The target was 3-oxoacyl-[acyl-carrier-protein] reductase from Moniliophthora roreri.

Target sequence: MSESGIALVTGAGQGIGRAIAIQLARDGFDVALNDIPLNSDKLNAVCEEVKSIGRKSAMFLGDVSAEEDVKAMVEGVVKEWGELNVMVANAGIAKYAPITESTPPTLPLFYLPRR

Starting nanobody, numbered sequentially along the chain: QVQLQESGGGLVQAGGSLRLSCAASGYISGIYLMGWYRQAPGKEREFVAAILSSGKTYYADSVKGRFTISRDNAKNTVYLQMNSLKPEDTAVYYCAAFYFGPDDASYWGQGTQVTVSS

A model of the two together, with the target as the first chain:
Amino acid sequence: MSESGIALVTGAGQGIGRAIAIQLARDGFDVALNDIPLNSDKLNAVCEEVKSIGRKSAMFLGDVSAEEDVKAMVEGVVKEWGELNVMVANAGIAKYAPITESTPPTLPLFYLPRR
Amino acid sequence: QVQLQESGGGLVQAGGSLRLSCAASGYISGIYLMGWYRQAPGKEREFVAAILSSGKTYYADSVKGRFTISRDNAKNTVYLQMNSLKPEDTAVYYCAAFYFGPDDASYWGQGTQVTVSS
Repeated sequence: MSESGIALVTGAGQGIGRAIAIQLARDGFDVALNDIPLNSDKLNAVCEEVKSIGRKSAMFLGDVSAEEDVKAMVEGVVKEWGELNVMVANAGIAKYAPITESTPPTLPLFYLPRR
Repeated sequence: QVQLQESGGGLVQAGGSLRLSCAASGYISGIYLMGWYRQAPGKEREFVAAILSSGKTYYADSVKGRFTISRDNAKNTVYLQMNSLKPEDTAVYYCAAFYFGPDDASYWGQGTQVTVSS
């Protein structure tokens, strides 16, 4: 069980996305990590780094440029992890609010400055 | 929980073709992505191709235009058609299946050897 909740970071295999994912893990989030399949080995390295901090992590491969792919990814995280509390759309601007009657309340789409 | 069985590898001359198969059995309903990776001796494993449950495909630049990934949902099998093979394609090819989840998110086959002679 995470201390702070469940976070999803897109474009997390390198750069700013990786840095955000690592910081969220240090803040007590379990972190779902997204990148395209071409970057799966880089993403796996970030996944292992989050785990070494003592948080849960898993890879969620897919292109976030299509709304249906983003929706499927968020639904999968909520299904398997039970909730999603923070989404960071590092790979681009994404508006996202996965809601069902049996899921937690709608997540904030962005924190300022995009957390 | 899921088992992946690769087949179709072997020895082929440069310019030739092979088709790899990966049959999935066990708990398959949660798979959102199947793909192929390869590892040549002394090299790190690298991504080759993937197909999402949506049907969207991805390829490494080194194989675009030569390799085609496809899926037969009725057989729960993913194929990799490899054309215009080059000696640098020589590697063990691994099938992988990815699930949503915090633990055990990926499963891997035992691998099948592809050797391309010049």

Every structure and binding effect described here was computed, and none was measured.

The first variant changed glycine 101 to tryptophan in CDR3 and was predicted to be beneficial. Gly101 had only grazed the target's Ala58, Phe60, Glu80 and Trp81, whereas the tryptophan rested against Glu80, on a target helix. The broad indole probably covered surface that glycine could not reach. Although a salt bridge between binder Lys56 and target Asp63 was lost, this variant became the reference, the design on which further changes were made and judged.

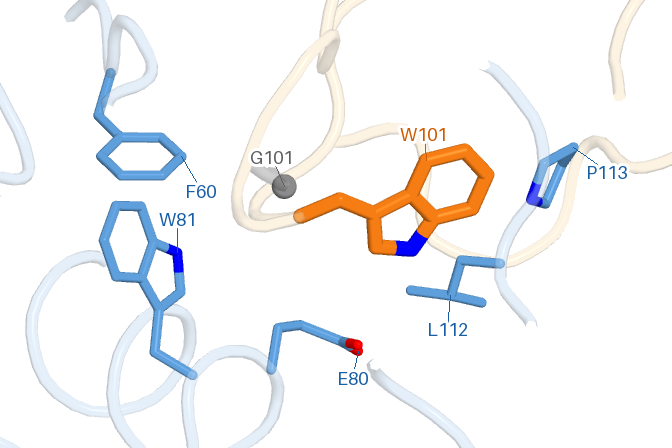
Glycine 101 to tryptophan, with the old residue in gray, the new side chain in orange and target residues, including Phe60, Glu80 and Trp81, in blue. Here and below, any dashes link polar atoms that lie close in one sampled model; the description keeps to bonds found in a majority of the models.

Changing phenylalanine 100 to isoleucine and tyrosine 107 to threonine, both in CDR3, was predicted to be strongly deleterious. Phe100 had lain against the target's Phe60, Met73, Gly76 and Glu80, with its backbone hydrogen-bonded to Trp81, while Tyr107 had made no lasting contact. The variant could not be placed reliably on the target. A branched side chain may have been a poor substitute for a flat ring between strand and helix, but the two changes were not tested separately.

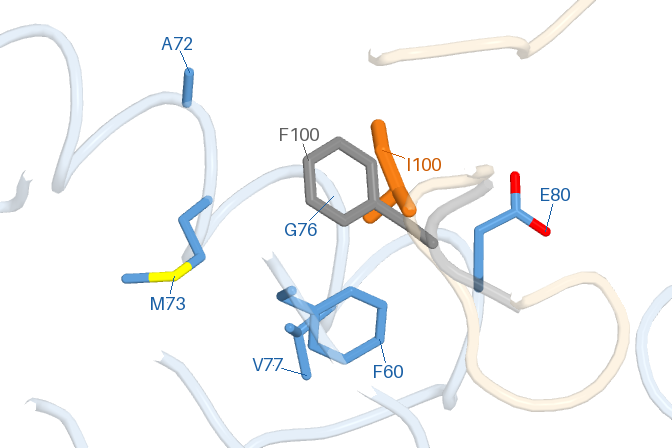
Phenylalanine 100 to isoleucine, laid onto the earlier design's pose, with target Phe60, Met73, Gly76 and Glu80.

In CDR2, lysine 56 to arginine was predicted to be beneficial. In the reference, the lysine formed a salt bridge with target Asp69. Arginine kept that bridge and also leaned against target Ala66, suggesting that its wide, flat guanidinium group could pair with the acid while covering neighboring surface. Binder Ser54 gained a hydrogen bond to Asp69, and binder Phe100 lost touch with target Glu80. Arg56 was carried forward alongside Trp101.

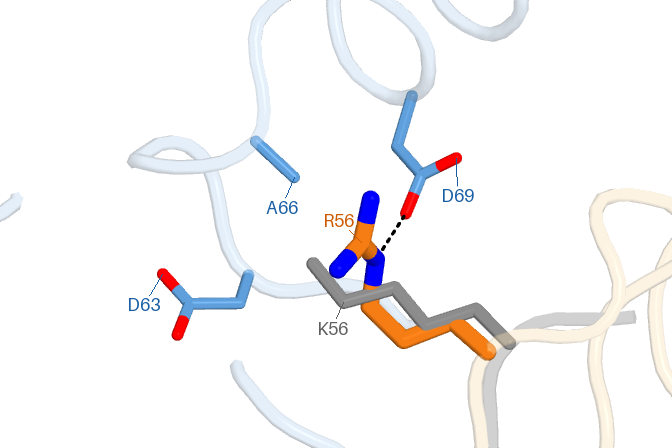
Lysine 56 to arginine, with target Asp63, Ala66 and Asp69.

A CDR1 variant combining tyrosine 32 to arginine with leucine 33 to isoleucine was predicted to be highly deleterious. Tyr32 had hydrogen-bonded to the backbone of Met59 and Leu61 on a target strand, with its ring against Phe60. Arginine gave up these contacts for a salt bridge with target Glu80, which also brought it near the positive charge of target Lys79. Residue 33 touched Leu61 either way. Other contacts shifted, including a new bridge from binder Arg56 to target Glu68. Losing the hold on the strand seemed the likeliest cost, though the isoleucine may have contributed.

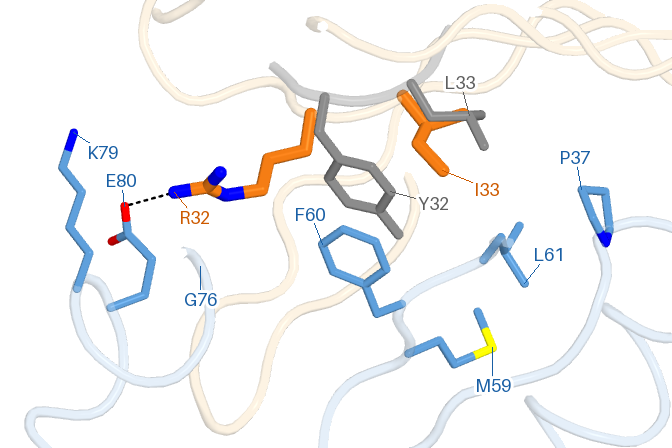
Tyrosine 32 to arginine and leucine 33 to isoleucine, with target Met59, Phe60, Leu61, Lys79 and Glu80.

Proline 102 to leucine, in CDR3, had a large deleterious effect in the prediction. The proline had nestled against target Glu80 and Trp81. Leucine retained Trp81 but exchanged Glu80 for the target's Lys56, and the hydrogen bond from binder Ser54 to target Asp69 disappeared. Since leucine was also hydrophobic, proline's advantage may have come from its compact shape and its restraint of the loop backbone.

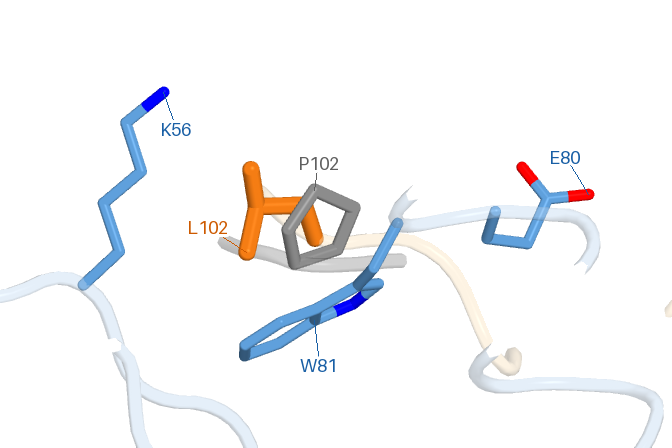
Proline 102 to leucine, with target Lys56, Glu80 and Trp81.

Tyrosine 32 to arginine was next paired with arginine 56 to histidine, and the variant was predicted to be severely deleterious. No dependable binding arrangement emerged. The changes removed both the tyrosine that held the target strand and the arginine that paired with target Asp69. Histidine, shorter and mostly uncharged at neutral pH, was unlikely to sustain that salt bridge, but its share of the loss could not be determined.

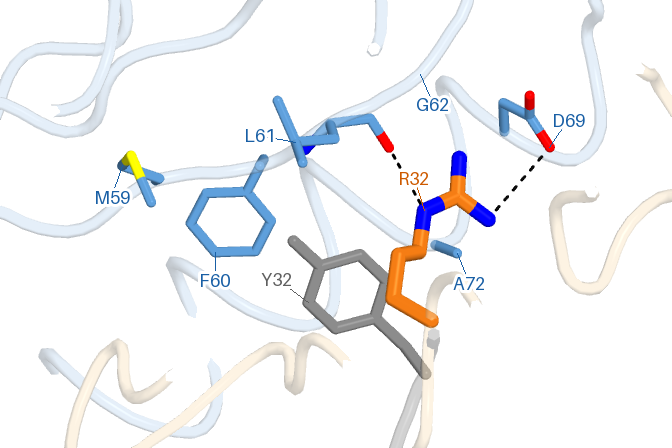
Tyrosine 32 to arginine, with target Met59, Phe60, Leu61 and Gly62.

The prediction for aspartate 103 to proline, in CDR3, was strongly deleterious. Asp103 had formed a salt bridge with target Lys51, and after the change the nanobody's position on the target was uncertain. Proline removed the negative charge and put a second rigid residue directly after Pro102. Either the missing bridge or a distorted loop could have been responsible.

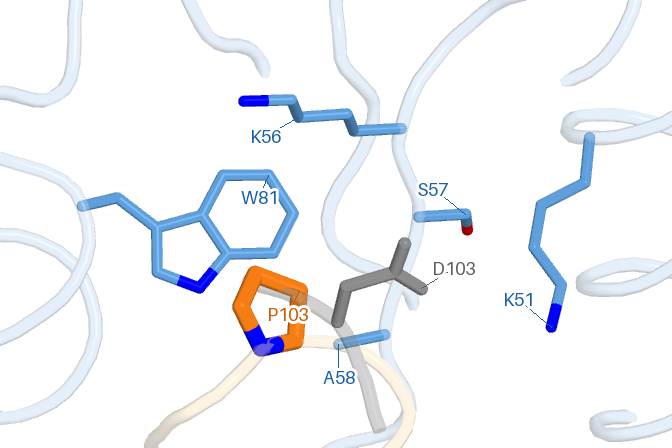
Aspartate 103 to proline, with target Lys51, Lys56 and Trp81.

Arginine 56 to lysine, together with tyrosine 99 to phenylalanine in CDR3, was predicted to be deleterious. Lysine preserved the salt bridge with target Asp69, but the contact with target Ala66 and the hydrogen bond from binder Ser54 were lost. Residue 99 only brushed target Phe60, with or without its hydroxyl. The result agreed with the earlier comparison of lysine and arginine alone, although it left the effect of Phe99 unknown.

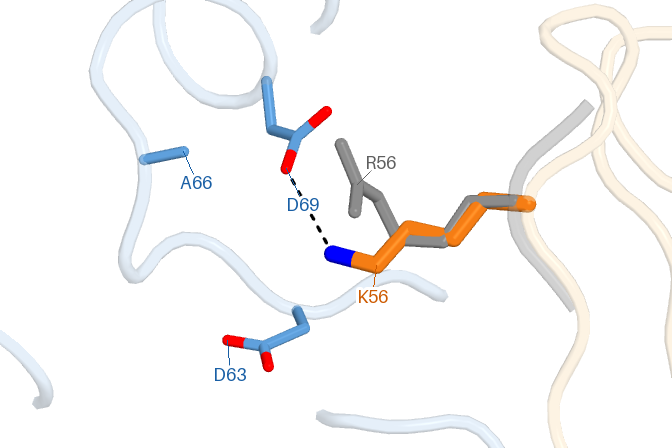
Arginine 56 to lysine, with target Asp63, Ala66 and Asp69.

Changing tryptophan 101 to valine was computed to be deleterious. Both side chains met target Glu80, so the contacts alone did not explain the difference. Tryptophan had now outperformed both glycine and valine, consistent with a preference for a large, flat surface at this CDR3 position.

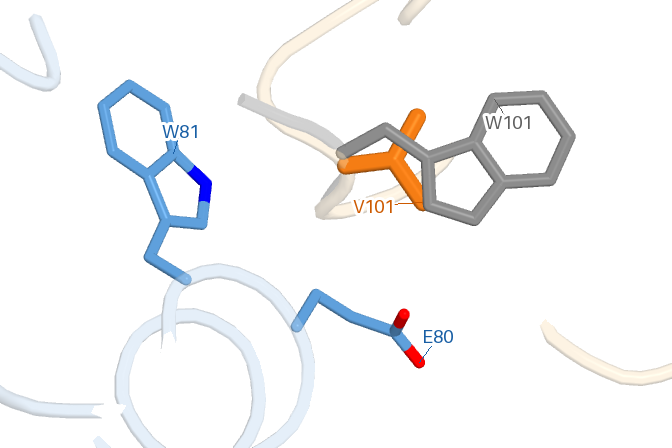
Tryptophan 101 to valine, with target Glu80 and Trp81.

The variant carrying proline 102 to isoleucine was predicted to be highly deleterious. Isoleucine lost the proline's contacts with target Glu80 and Trp81 and made only a glancing approach to Ala58. A new salt bridge from binder Arg45 to target Asp41 and a hydrogen bond from binder Tyr58 to target Asp69 did not compensate. As with leucine, a bulkier aliphatic residue apparently could not reproduce the fit of proline.

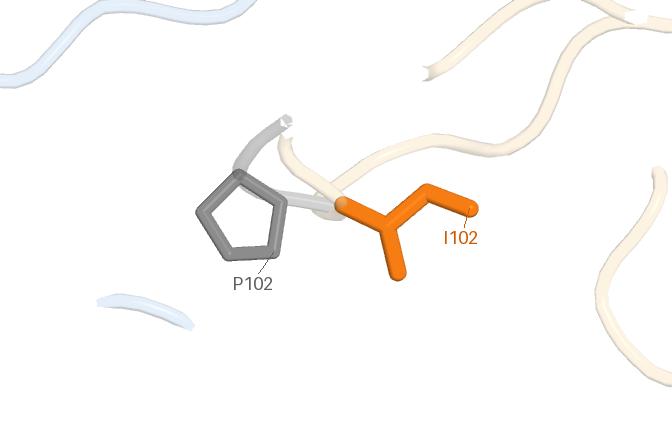
Proline 102 to isoleucine, with the old binder laid onto the new pose.

Together, tyrosine 32 to phenylalanine and proline 102 to valine were predicted to be severely deleterious. The model found no convincing placement for this variant. Phenylalanine kept the ring but lacked the hydroxyl available for hydrogen bonding to the target strand, while valine replaced the proline beside target Trp81. Because other replacements of Pro102 had been very costly by themselves, this pair did not establish how much the hydroxyl mattered.

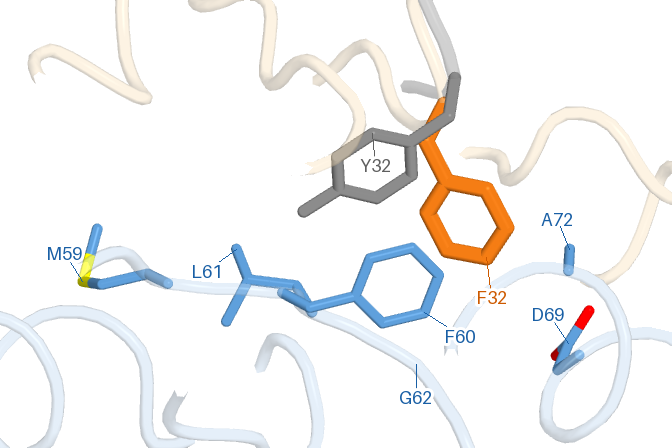
Tyrosine 32 to phenylalanine, with target Met59, Phe60, Leu61 and Gly62.

Phenylalanine 98 to tryptophan, in CDR3, was predicted to be deleterious. Either ring lay against target Met59 and Leu61, but with tryptophan present, binder Tyr32 lost its hydrogen bond to the Met59 backbone. The larger ring found no new partner and may have disturbed the fit along the strand.

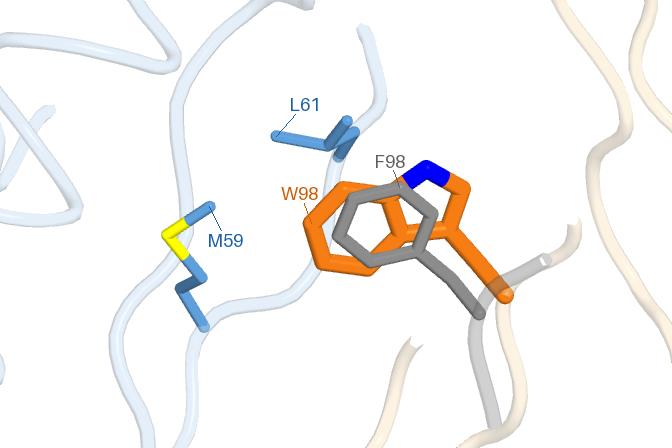
Phenylalanine 98 to tryptophan, with target Met59 and Leu61.

For tyrosine 32 to glutamate, the predicted effect was strongly deleterious. The complex could no longer be modelled with confidence. Glutamate offered no ring to set against target Phe60 and brought a charge to a position facing the hydrophobic stretch from Met59 to Leu61. Made alone, this change gave the most direct evidence that the interface depended on residue 32.

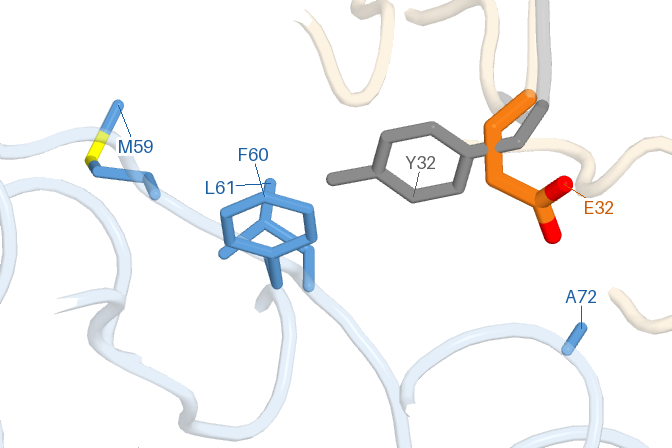
Tyrosine 32 to glutamate, with target Met59, Phe60, Leu61 and Ala72.

Leucine 52 to methionine in CDR2, combined with phenylalanine 100 to tyrosine in CDR3, was predicted to be beneficial. Methionine touched target Asp69, as leucine had. Tyrosine kept the phenylalanine's contacts with target Phe60, Ala72, Met73 and Gly76, along with its backbone hydrogen bond to Trp81. Elsewhere, binder Tyr32 lost its hydrogen bond to target Met59, Phe98 drew away from that residue, and Leu33 left target Leu61. The contacts therefore did not explain the gain, and neither change could be credited alone. Both were kept in the new reference.

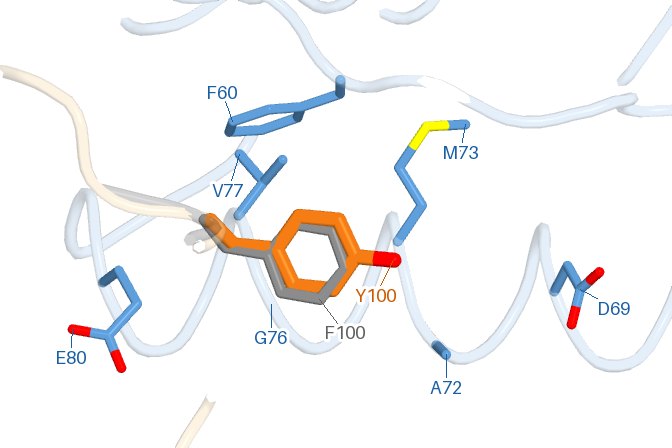
Phenylalanine 100 to tyrosine, with target Phe60, Ala72, Met73 and Gly76.

Serine 54 to glycine, in CDR2, was predicted to be neutral. The serine's hydrogen bond to target Asp69 was lost, and glycine made no persistent contact in its place. That bond appeared dispensable, perhaps because binder Arg56 already engaged the same carboxylate. The reference kept its serine.

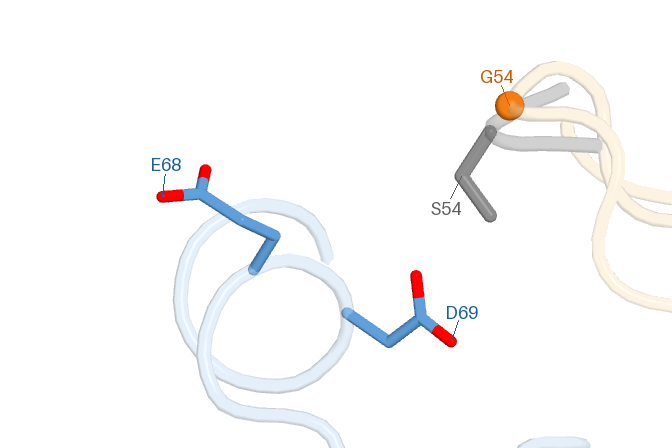
Serine 54 to glycine, with target Glu68 and Asp69.

A large deleterious effect was predicted for tyrosine 100 to asparagine. Asparagine still reached target Phe60 but lost Ala72, Met73 and Gly76 on the helix, as well as the backbone hydrogen bond to Trp81. Binder Arg56 gained a salt bridge with target Asp63, while framework Tyr37 no longer pressed against target Ser40. A small polar side chain seemed unable to span this largely nonpolar patch as phenylalanine and tyrosine had.

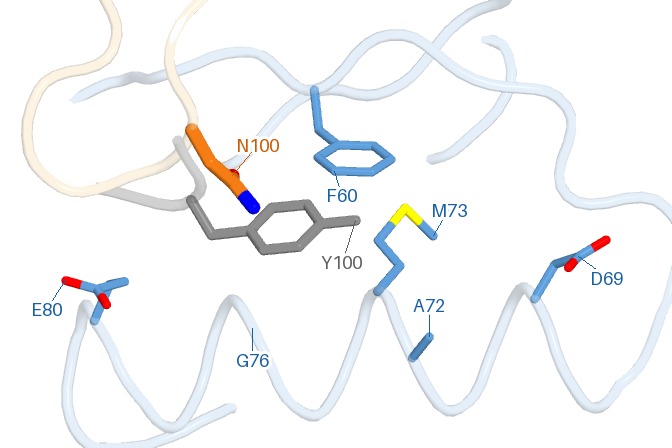
Tyrosine 100 to asparagine, with target Phe60, Ala72, Met73 and Gly76.

Isoleucine 28 to threonine, in CDR1, was neutral in the prediction. Neither residue engaged the target consistently, which probably explained why a more polar side chain was tolerated. Binder Leu33 regained its contact with target Leu61 without an evident benefit, and the change was not carried forward.

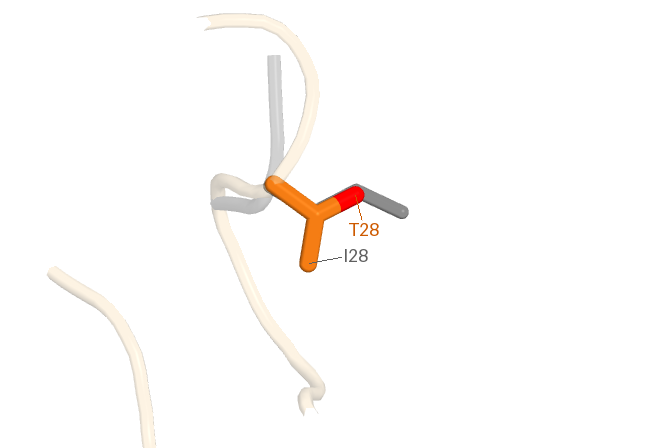
Isoleucine 28 to threonine in the nanobody.

The best design overall carried four changes: leucine 52 to methionine, lysine 56 to arginine, phenylalanine 100 to tyrosine and glycine 101 to tryptophan. Together they were predicted to be strongly beneficial relative to the starting nanobody, and the interface was modelled with confidence.

Final sequence: QVQLQESGGGLVQAGGSLRLSCAASGYISGIYLMGWYRQAPGKEREFVAAIMSSGRTYYADSVKGRFTISRDNAKNTVYLQMNSLKPEDTAVYYCAAFYYWPDDASYWGQGTQVTVSS

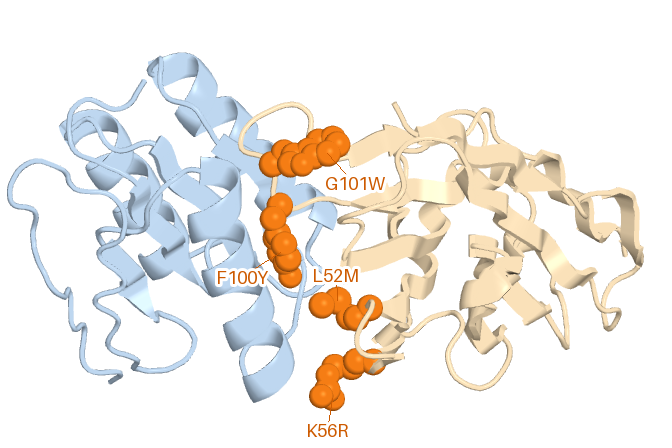
The whole final complex, with the target in pale blue, the binder in pale orange and the side chains that differ from the start as orange spheres.

The predictions favored a binder that set aromatic side chains against the target's Met59 to Leu61 strand and the neighboring helix. Tyrosine was preferred at binder position 32, where it met target Phe60 and hydrogen-bonded to the Leu61 backbone, and phenylalanine suited position 98 better than tryptophan. Position 100 called for an aromatic ring reaching from target Phe60 to Ala72, Met73 and Gly76. Beside it, the favored residues were tryptophan at 101, against target Glu80, and proline at 102, against Glu80 and Trp81.

Around the target's acidic Asp69, the predictions preferred arginine to lysine at binder position 56, while Met52 was supported only in combination with Tyr100. Binder Tyr37, Phe47 and Tyr58 completed the interface at target Pro37, Leu38, Ser40 and Asp63, and binder Glu44 sat near the like-charged target Asp41, but none of these positions was varied. Positions 28 and 54 each tolerated the one change tried. The changes to avoid, according to the predictions, were a charged residue at 32, a small polar one at 100, a small side chain at 101, an aliphatic replacement for Pro102 and proline in place of Asp103. New salt bridges elsewhere did not rescue predicted binding when the contacts of residues 32, 100 or 102 were lost.